Mutations in a minibinder directed at Escherichia coli YpeB

A proline set within a helix marks the site considered here on YpeB, an uncharacterized protein of Escherichia coli O157:H7. The site also holds leucines, isoleucines and several charged residues. The binder is a helical protein of 83 residues.

Target sequence: MEKEQLIEIANTIMPFGKYKGRRLIDLPEEYLLWFARKDEFPAGKLGELMQITLLIKTEGLTQLVQPLKRPL

Starting binder sequence: SELEKLIKRVDEYGSKNRHLFENFTPENYSKIAKEGYKILSEFPVTEESFDVLMKLSQKSKSRADKLLYLIFAIRVLSVIEDQ

All structures and binding effects are computed, and none has been tested experimentally. Each step mutates the reference, the best binder so far, and its mutations carry forward only where stated.

Step 1 introduces Asp11Glu + Gln58Lys + Leu68Glu in helices 1, 3 and 4. The starting binder has no reliable placement on YpeB, so its residues have no assignable contacts. Predicted affinity is roughly maintained, and the variant's placement is also uncertain.

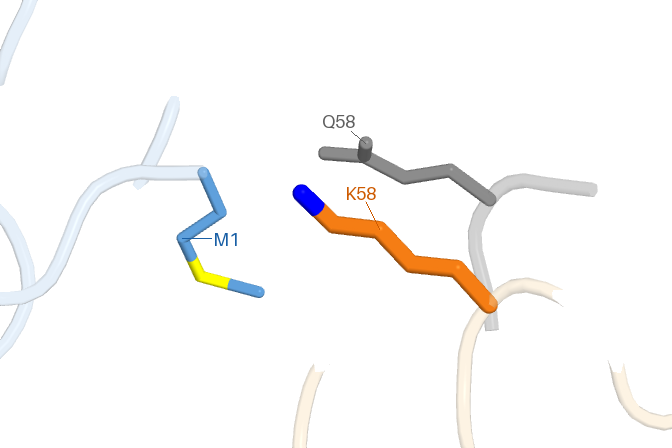
Gln58Lys with target Met1, showing the old side chain in gray, the new one in orange and the target in blue. These views use one predicted model apiece and draw its polar contacts as dashes; the text follows the consensus of the predictions, so the two can differ.

Step 2 places Ile74His in helix 4. Relative to the reference, it weakens the modeled association. A polar ring replaces an aliphatic side chain, but no dependable contacts explain the loss.

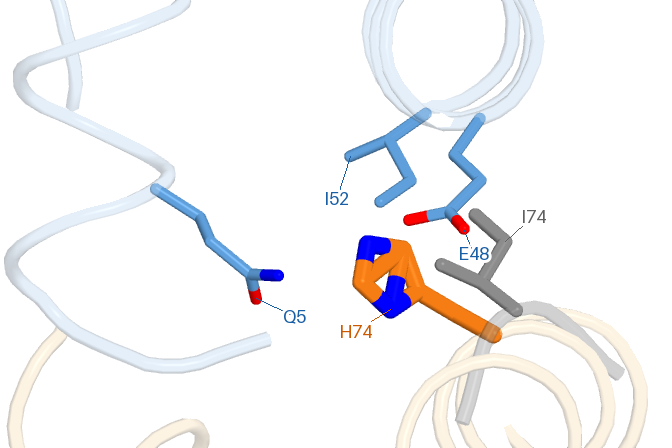
Ile74His with target Gln5, Glu48 and Ile52, the old binder superimposed on the new pose.

Step 3 combines Phe50Asp + Ser78Tyr + Glu81Tyr, removing a ring from helix 3 and adding two to helix 4. Expected affinity is lower. The binding geometry stays unresolved, and no single mutation can be blamed.

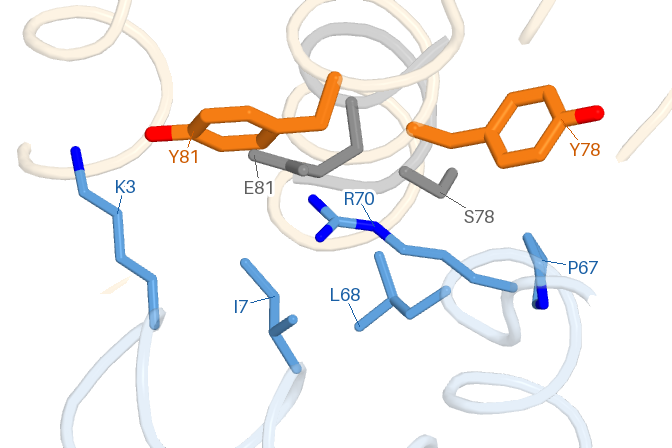
Ser78Tyr + Glu81Tyr with target Lys3, Ile7, Pro67, Leu68 and Arg70.

Step 4 enlarges a helix 4 side chain through Leu77Trp. Predicted affinity decreases. The indole may be too bulky, although there is no trustworthy complex to show this.

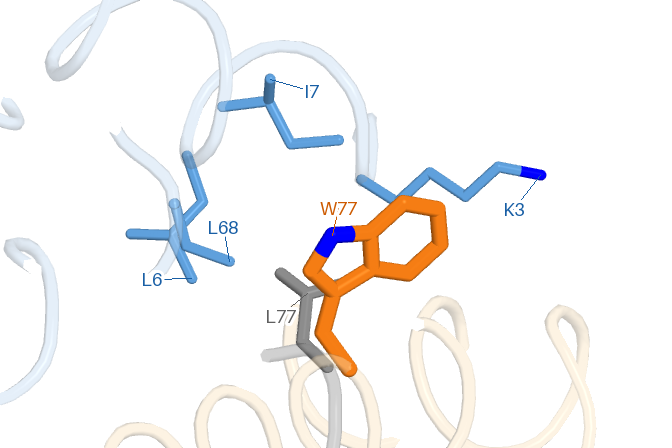
Leu77Trp with target Lys3, Leu6, Ile7 and Leu68.

Step 5 makes Leu20Lys + Asp51Glu + Ile74Met in helices 1, 3 and 4. Together they weaken the modeled association. Without a settled interface, the cause remains open.

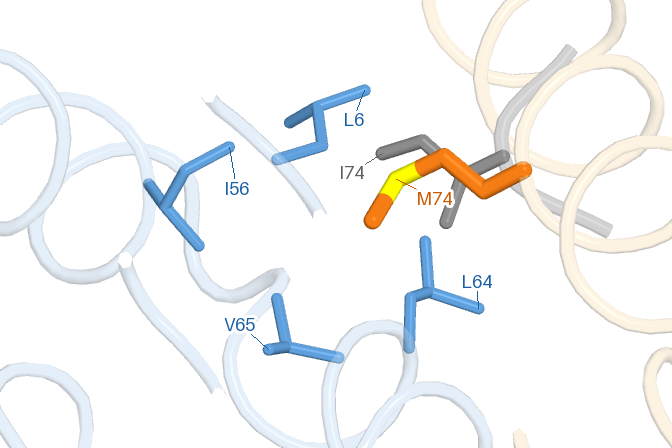
Ile74Met with target Leu6, Ile56, Leu64 and Val65.

Step 6 adds a hydroxyl to a helix 3 ring through Phe50Tyr. Predicted affinity is probably lower. Burying a hydroxyl can be costly, but its surroundings here are uncertain.

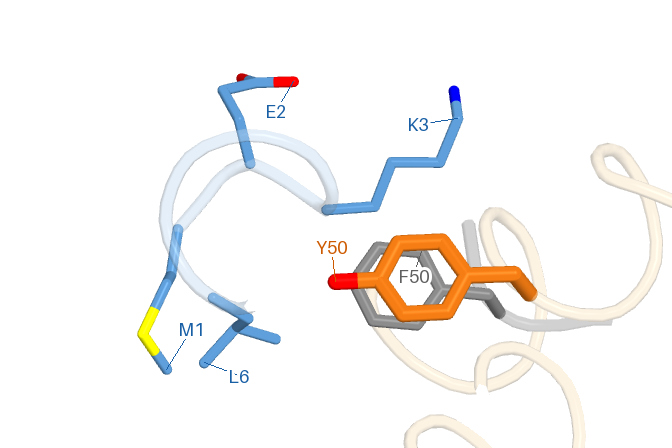
Phe50Tyr with target Met1, Glu2, Lys3 and Leu6.

Step 7 introduces Phe24Val + Glu47Asp + Asp82Asn in a loop, helix 3 and helix 4, respectively. Predicted affinity increases greatly, and this variant becomes the reference. The binder now has a defined position: Asp47 forms a salt bridge with target Lys3, Asn82 hydrogen-bonds to the backbone of target Pro67, and Val24 grazes target Glu59, Gly60 and Leu61. Unlike aspartate, asparagine can donate a hydrogen bond to a backbone carbonyl, which may help, but the gain belongs to the combination.

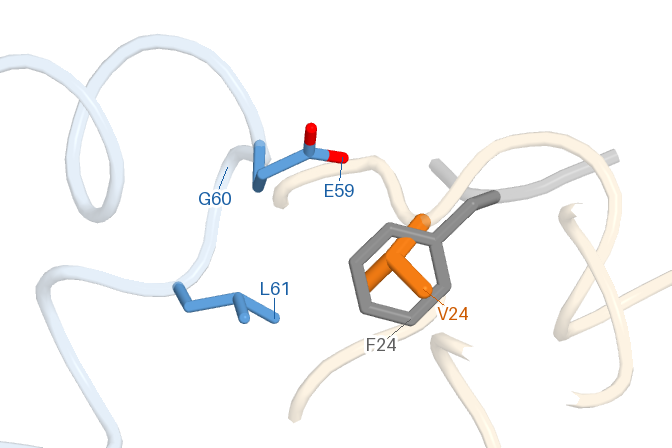
Phe24Val with target Glu59, Gly60 and Leu61.

Step 8 makes Tyr29Ser + Ile71Tyr + Ile74Trp. Tyr29, in helix 2, rests against target Gln63 and Leu64 and hydrogen-bonds to their backbone. In helix 4, Ile71 contacts target Leu61 and Leu64, and Ile74 contacts target Leu6 and Leu64. The mutations sharply weaken the modeled association, and the binder loses its defined position. Large aromatic rings may crowd the target's leucines, though the loss of Tyr29 could also matter.

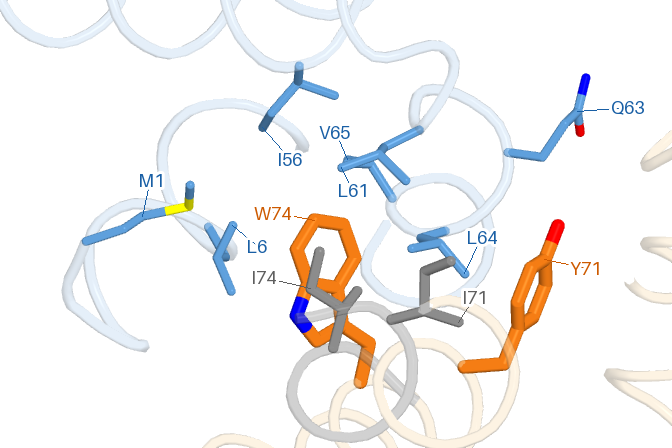
Ile71Tyr + Ile74Trp with target residues including Leu6, Ile56, Leu61 and Leu64.

Step 9 combines Asp47Trp + Leu67His + Ile71Arg. Asp47 pairs with target Lys3, Leu67 in helix 4 leans on target Glu59, and Ile71 covers target Leu61 and Leu64. Expected affinity is much lower. Trp47 touches target Lys3 without a salt bridge, His67 bonds to the backbone of target Glu59, and binder Tyr29 loses its hold on target Leu64. Arg71 sets a charge against the two leucines, a plausible cost that new contacts elsewhere do not offset.

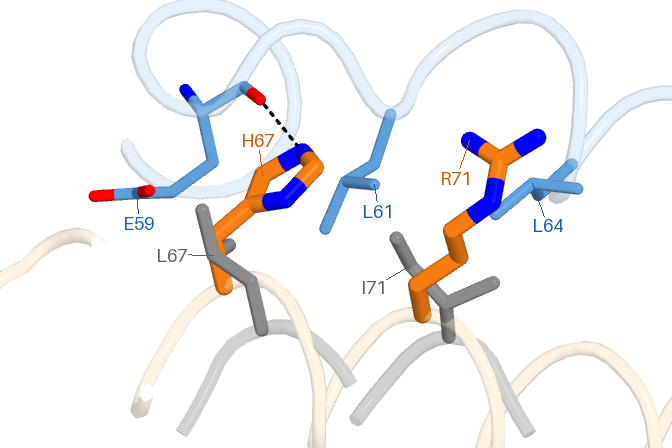
Leu67His + Ile71Arg with target Glu59, Leu61 and Leu64.

Step 10 alters helix 4 through Ile71Leu + Arg75Met + Leu77Asp. Ile71 sits on the same leucine pair, Arg75 brushes target Leu64, and Leu77 nestles among target Lys3, Leu6, Ile7 and Leu68. Predicted affinity decreases greatly, and no reliable placement remains. A carboxylate in the largely nonpolar surroundings of position 77 is a likely cause, although it is not tested alone.

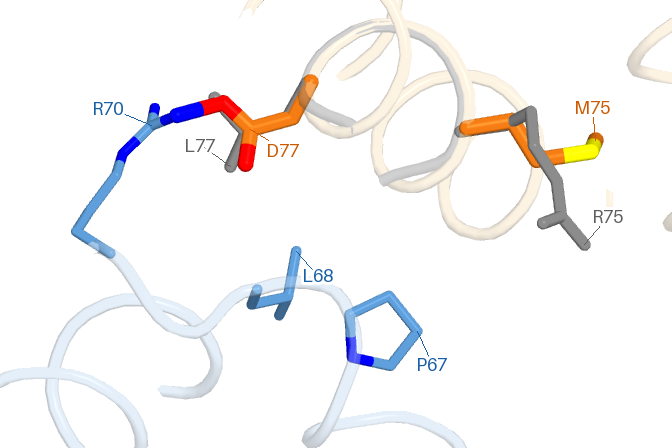
Arg75Met + Leu77Asp with target Pro67, Leu68 and Arg70, the old binder superimposed on the new pose.

Step 11, Asn82Met, replaces the amide bonded to the backbone of target Pro67. This weakens the modeled association. Met82 finds no lasting contact, and binder Tyr29 loses its hydrogen bond to target Leu64. A short polar side chain appears to suit this edge better than a long nonpolar one.

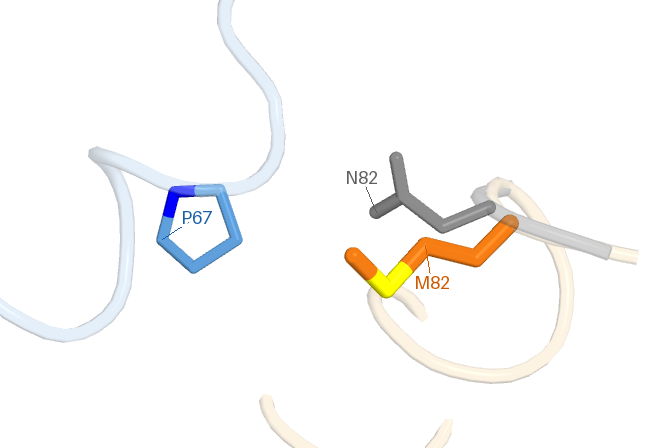
Asn82Met with target Pro67.

Step 12, Tyr29Leu, replaces the residue that lies against target Gln63 and Leu64 and bonds to their backbone. Expected affinity is much higher, and the variant becomes the reference. Leu29 gives up the hydrogen bonds and settles against target Leu61 and Leu64. A compact aliphatic group probably fits this leucine surface well enough to outweigh the lost bonds.

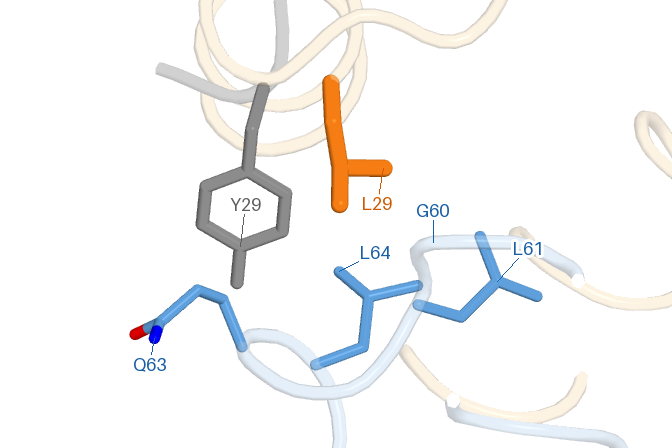
Tyr29Leu with target Gly60, Leu61, Gln63 and Leu64.

Step 13 makes Asp47Tyr + Ser78Tyr + Glu81Ala. Asp47 pairs with target Lys3, and Ser78 skims target Leu64, Pro67 and Leu68. Glu81 lies along target Ile7 and Leu68 and forms a salt bridge with target Arg70. Predicted affinity falls steeply, and the complex becomes ill-defined. Removing both acids and forcing a ring into position 78 could each contribute.

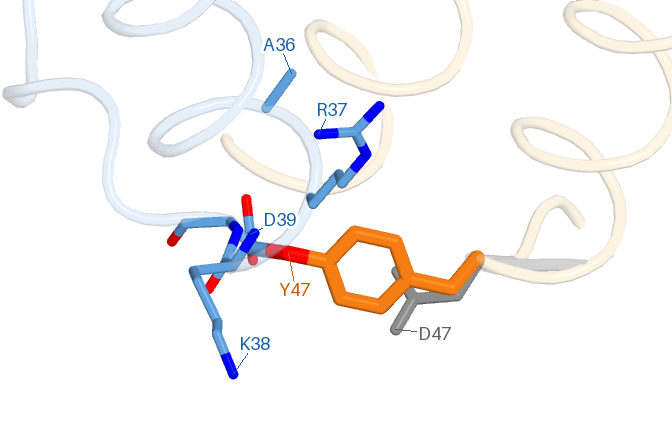
Asp47Tyr with target Ala36, Arg37, Lys38 and Asp39, the old binder superimposed on the new pose.

Step 14 introduces Gln58Lys + Arg75Leu + Ser78Thr. Gln58 grazes target Met1, Arg75 now rests on target Leu64, and Ser78 makes only its glancing contacts. The mutations slightly strengthen the modeled association and pass into the reference. Thr78 presses against target Pro67, Leu75 just reaches target Leu64, and Lys58 has no persistent partner, while binder Asn82 loses its bond to target Pro67. The added methyl of threonine may account for the gain, but its effect is not isolated.

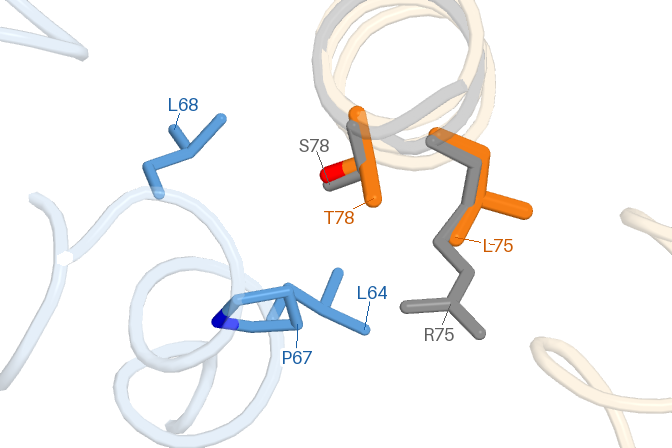
Arg75Leu + Ser78Thr with target Leu64, Pro67 and Leu68.

Step 15 combines Asp47Tyr + Leu67His + Thr78Val, at residues contacting target Lys3, Glu59 and Pro67, respectively. Expected affinity is about the same. Tyr47 keeps contact but loses the salt bridge, His67 hydrogen-bonds to target Glu59, Val78 meets target Pro67 and Leu68, and binder Asn82 regains its backbone bond. Gains and losses may cancel. This tolerance points toward Ile71Arg in step 9, and positions 78 or 81 in step 13, as the costlier changes, although the backgrounds differ.

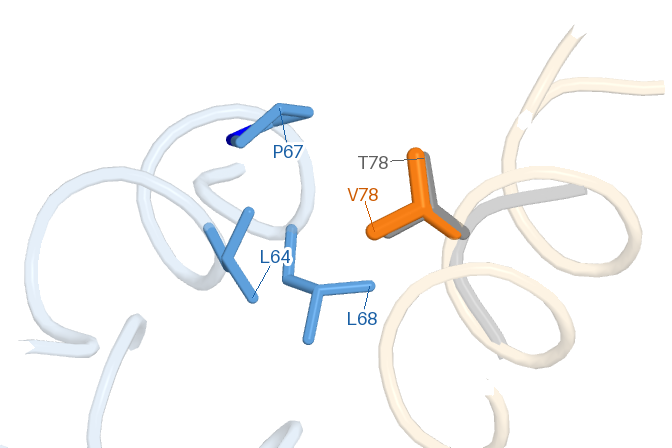
Thr78Val with target Leu64, Pro67 and Leu68.

Step 16 applies Ile74Met alone, where isoleucine now contacts target Leu64. Predicted affinity is essentially maintained. Met74 reaches target Leu6, Ile56, Leu61 and Leu64, and binder Asn82 hydrogen-bonds to target Pro67 and Arg70. The cost of ordering a flexible methionine may offset its wider reach.

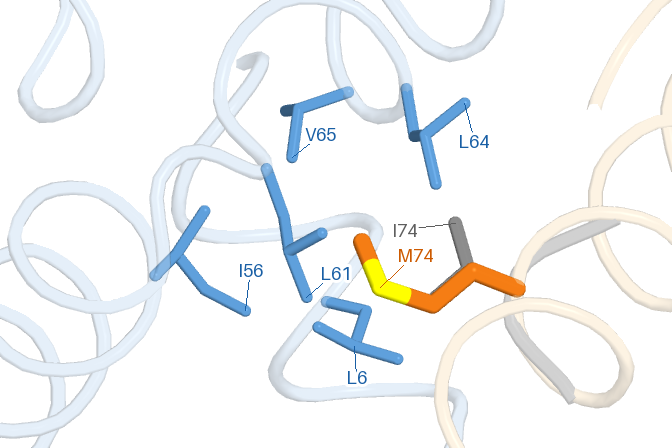
Ile74Met with target Leu6, Ile56, Leu61, Leu64 and Val65.

Step 17, Met54Leu, changes a helix 3 residue that lightly touches target Met1 and Leu6. It leaves the modeled association about unchanged. Leu54 grazes only target Met1, which binder Lys58 and Leu70 now also contact, while binder Phe50 loses target Glu2. Position 54 seems peripheral enough to accept either side chain.

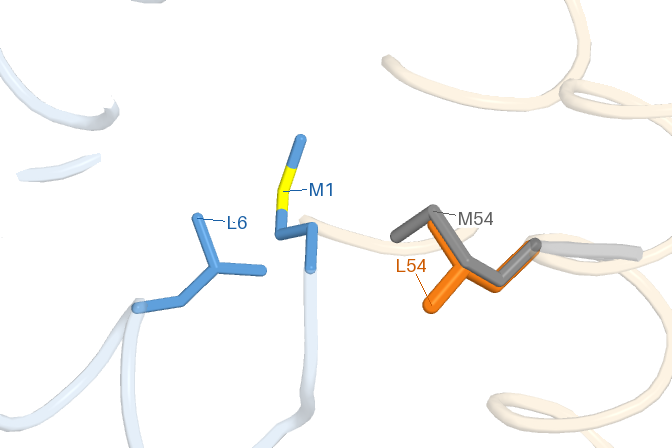
Met54Leu with target Met1 and Leu6.

The best design overall comes from step 14 and carries Phe24Val + Tyr29Leu + Glu47Asp + Gln58Lys + Arg75Leu + Ser78Thr + Asp82Asn. It is predicted to bind far better than the start, with a confidently modeled interface.

Final binder sequence: SELEKLIKRVDEYGSKNRHLFENVTPENLSKIAKEGYKILSEFPVTDESFDVLMKLSKKSKSRADKLLYLIFAILVLTVIENQ

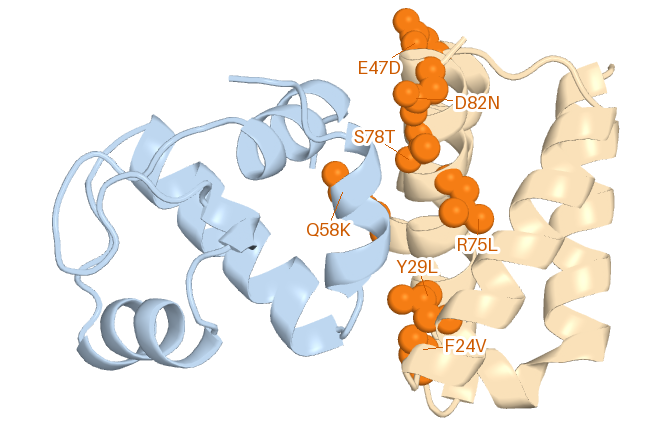
The final complex, with the target pale blue, the binder pale orange and side chains that differ from the start as orange spheres.

The predictions favor an aliphatic binder face. Leu29, Leu70, Ile71 and Ile74 together cover target Leu61 and Leu64, with leucine at position 29 giving the clearest single gain. Binder Leu77 sits among target Lys3, Leu6, Ile7 and Leu68, and binder Phe50 lies against target Glu2, Lys3 and Leu6. Position 74 also accepts methionine, and position 78 suits a small branched residue, threonine or valine, against target Pro67.

Around this core, the favored model pairs binder Asp47, Arg63 and Glu81 with target Lys3, Glu59 and Arg70, respectively, although Asp47 is replaceable in one combination. Binder position 67 meets target Glu59 as leucine or histidine, and asparagine is preferred to methionine at 82, even though its hydrogen bond comes and goes. The predictions argue against histidine at 74, tryptophan at 77 and probably tyrosine at 50. On the weaker evidence of combined mutations, they also disfavor charges at 50, 71 and 77 and large aromatic rings at 71, 74 and 78.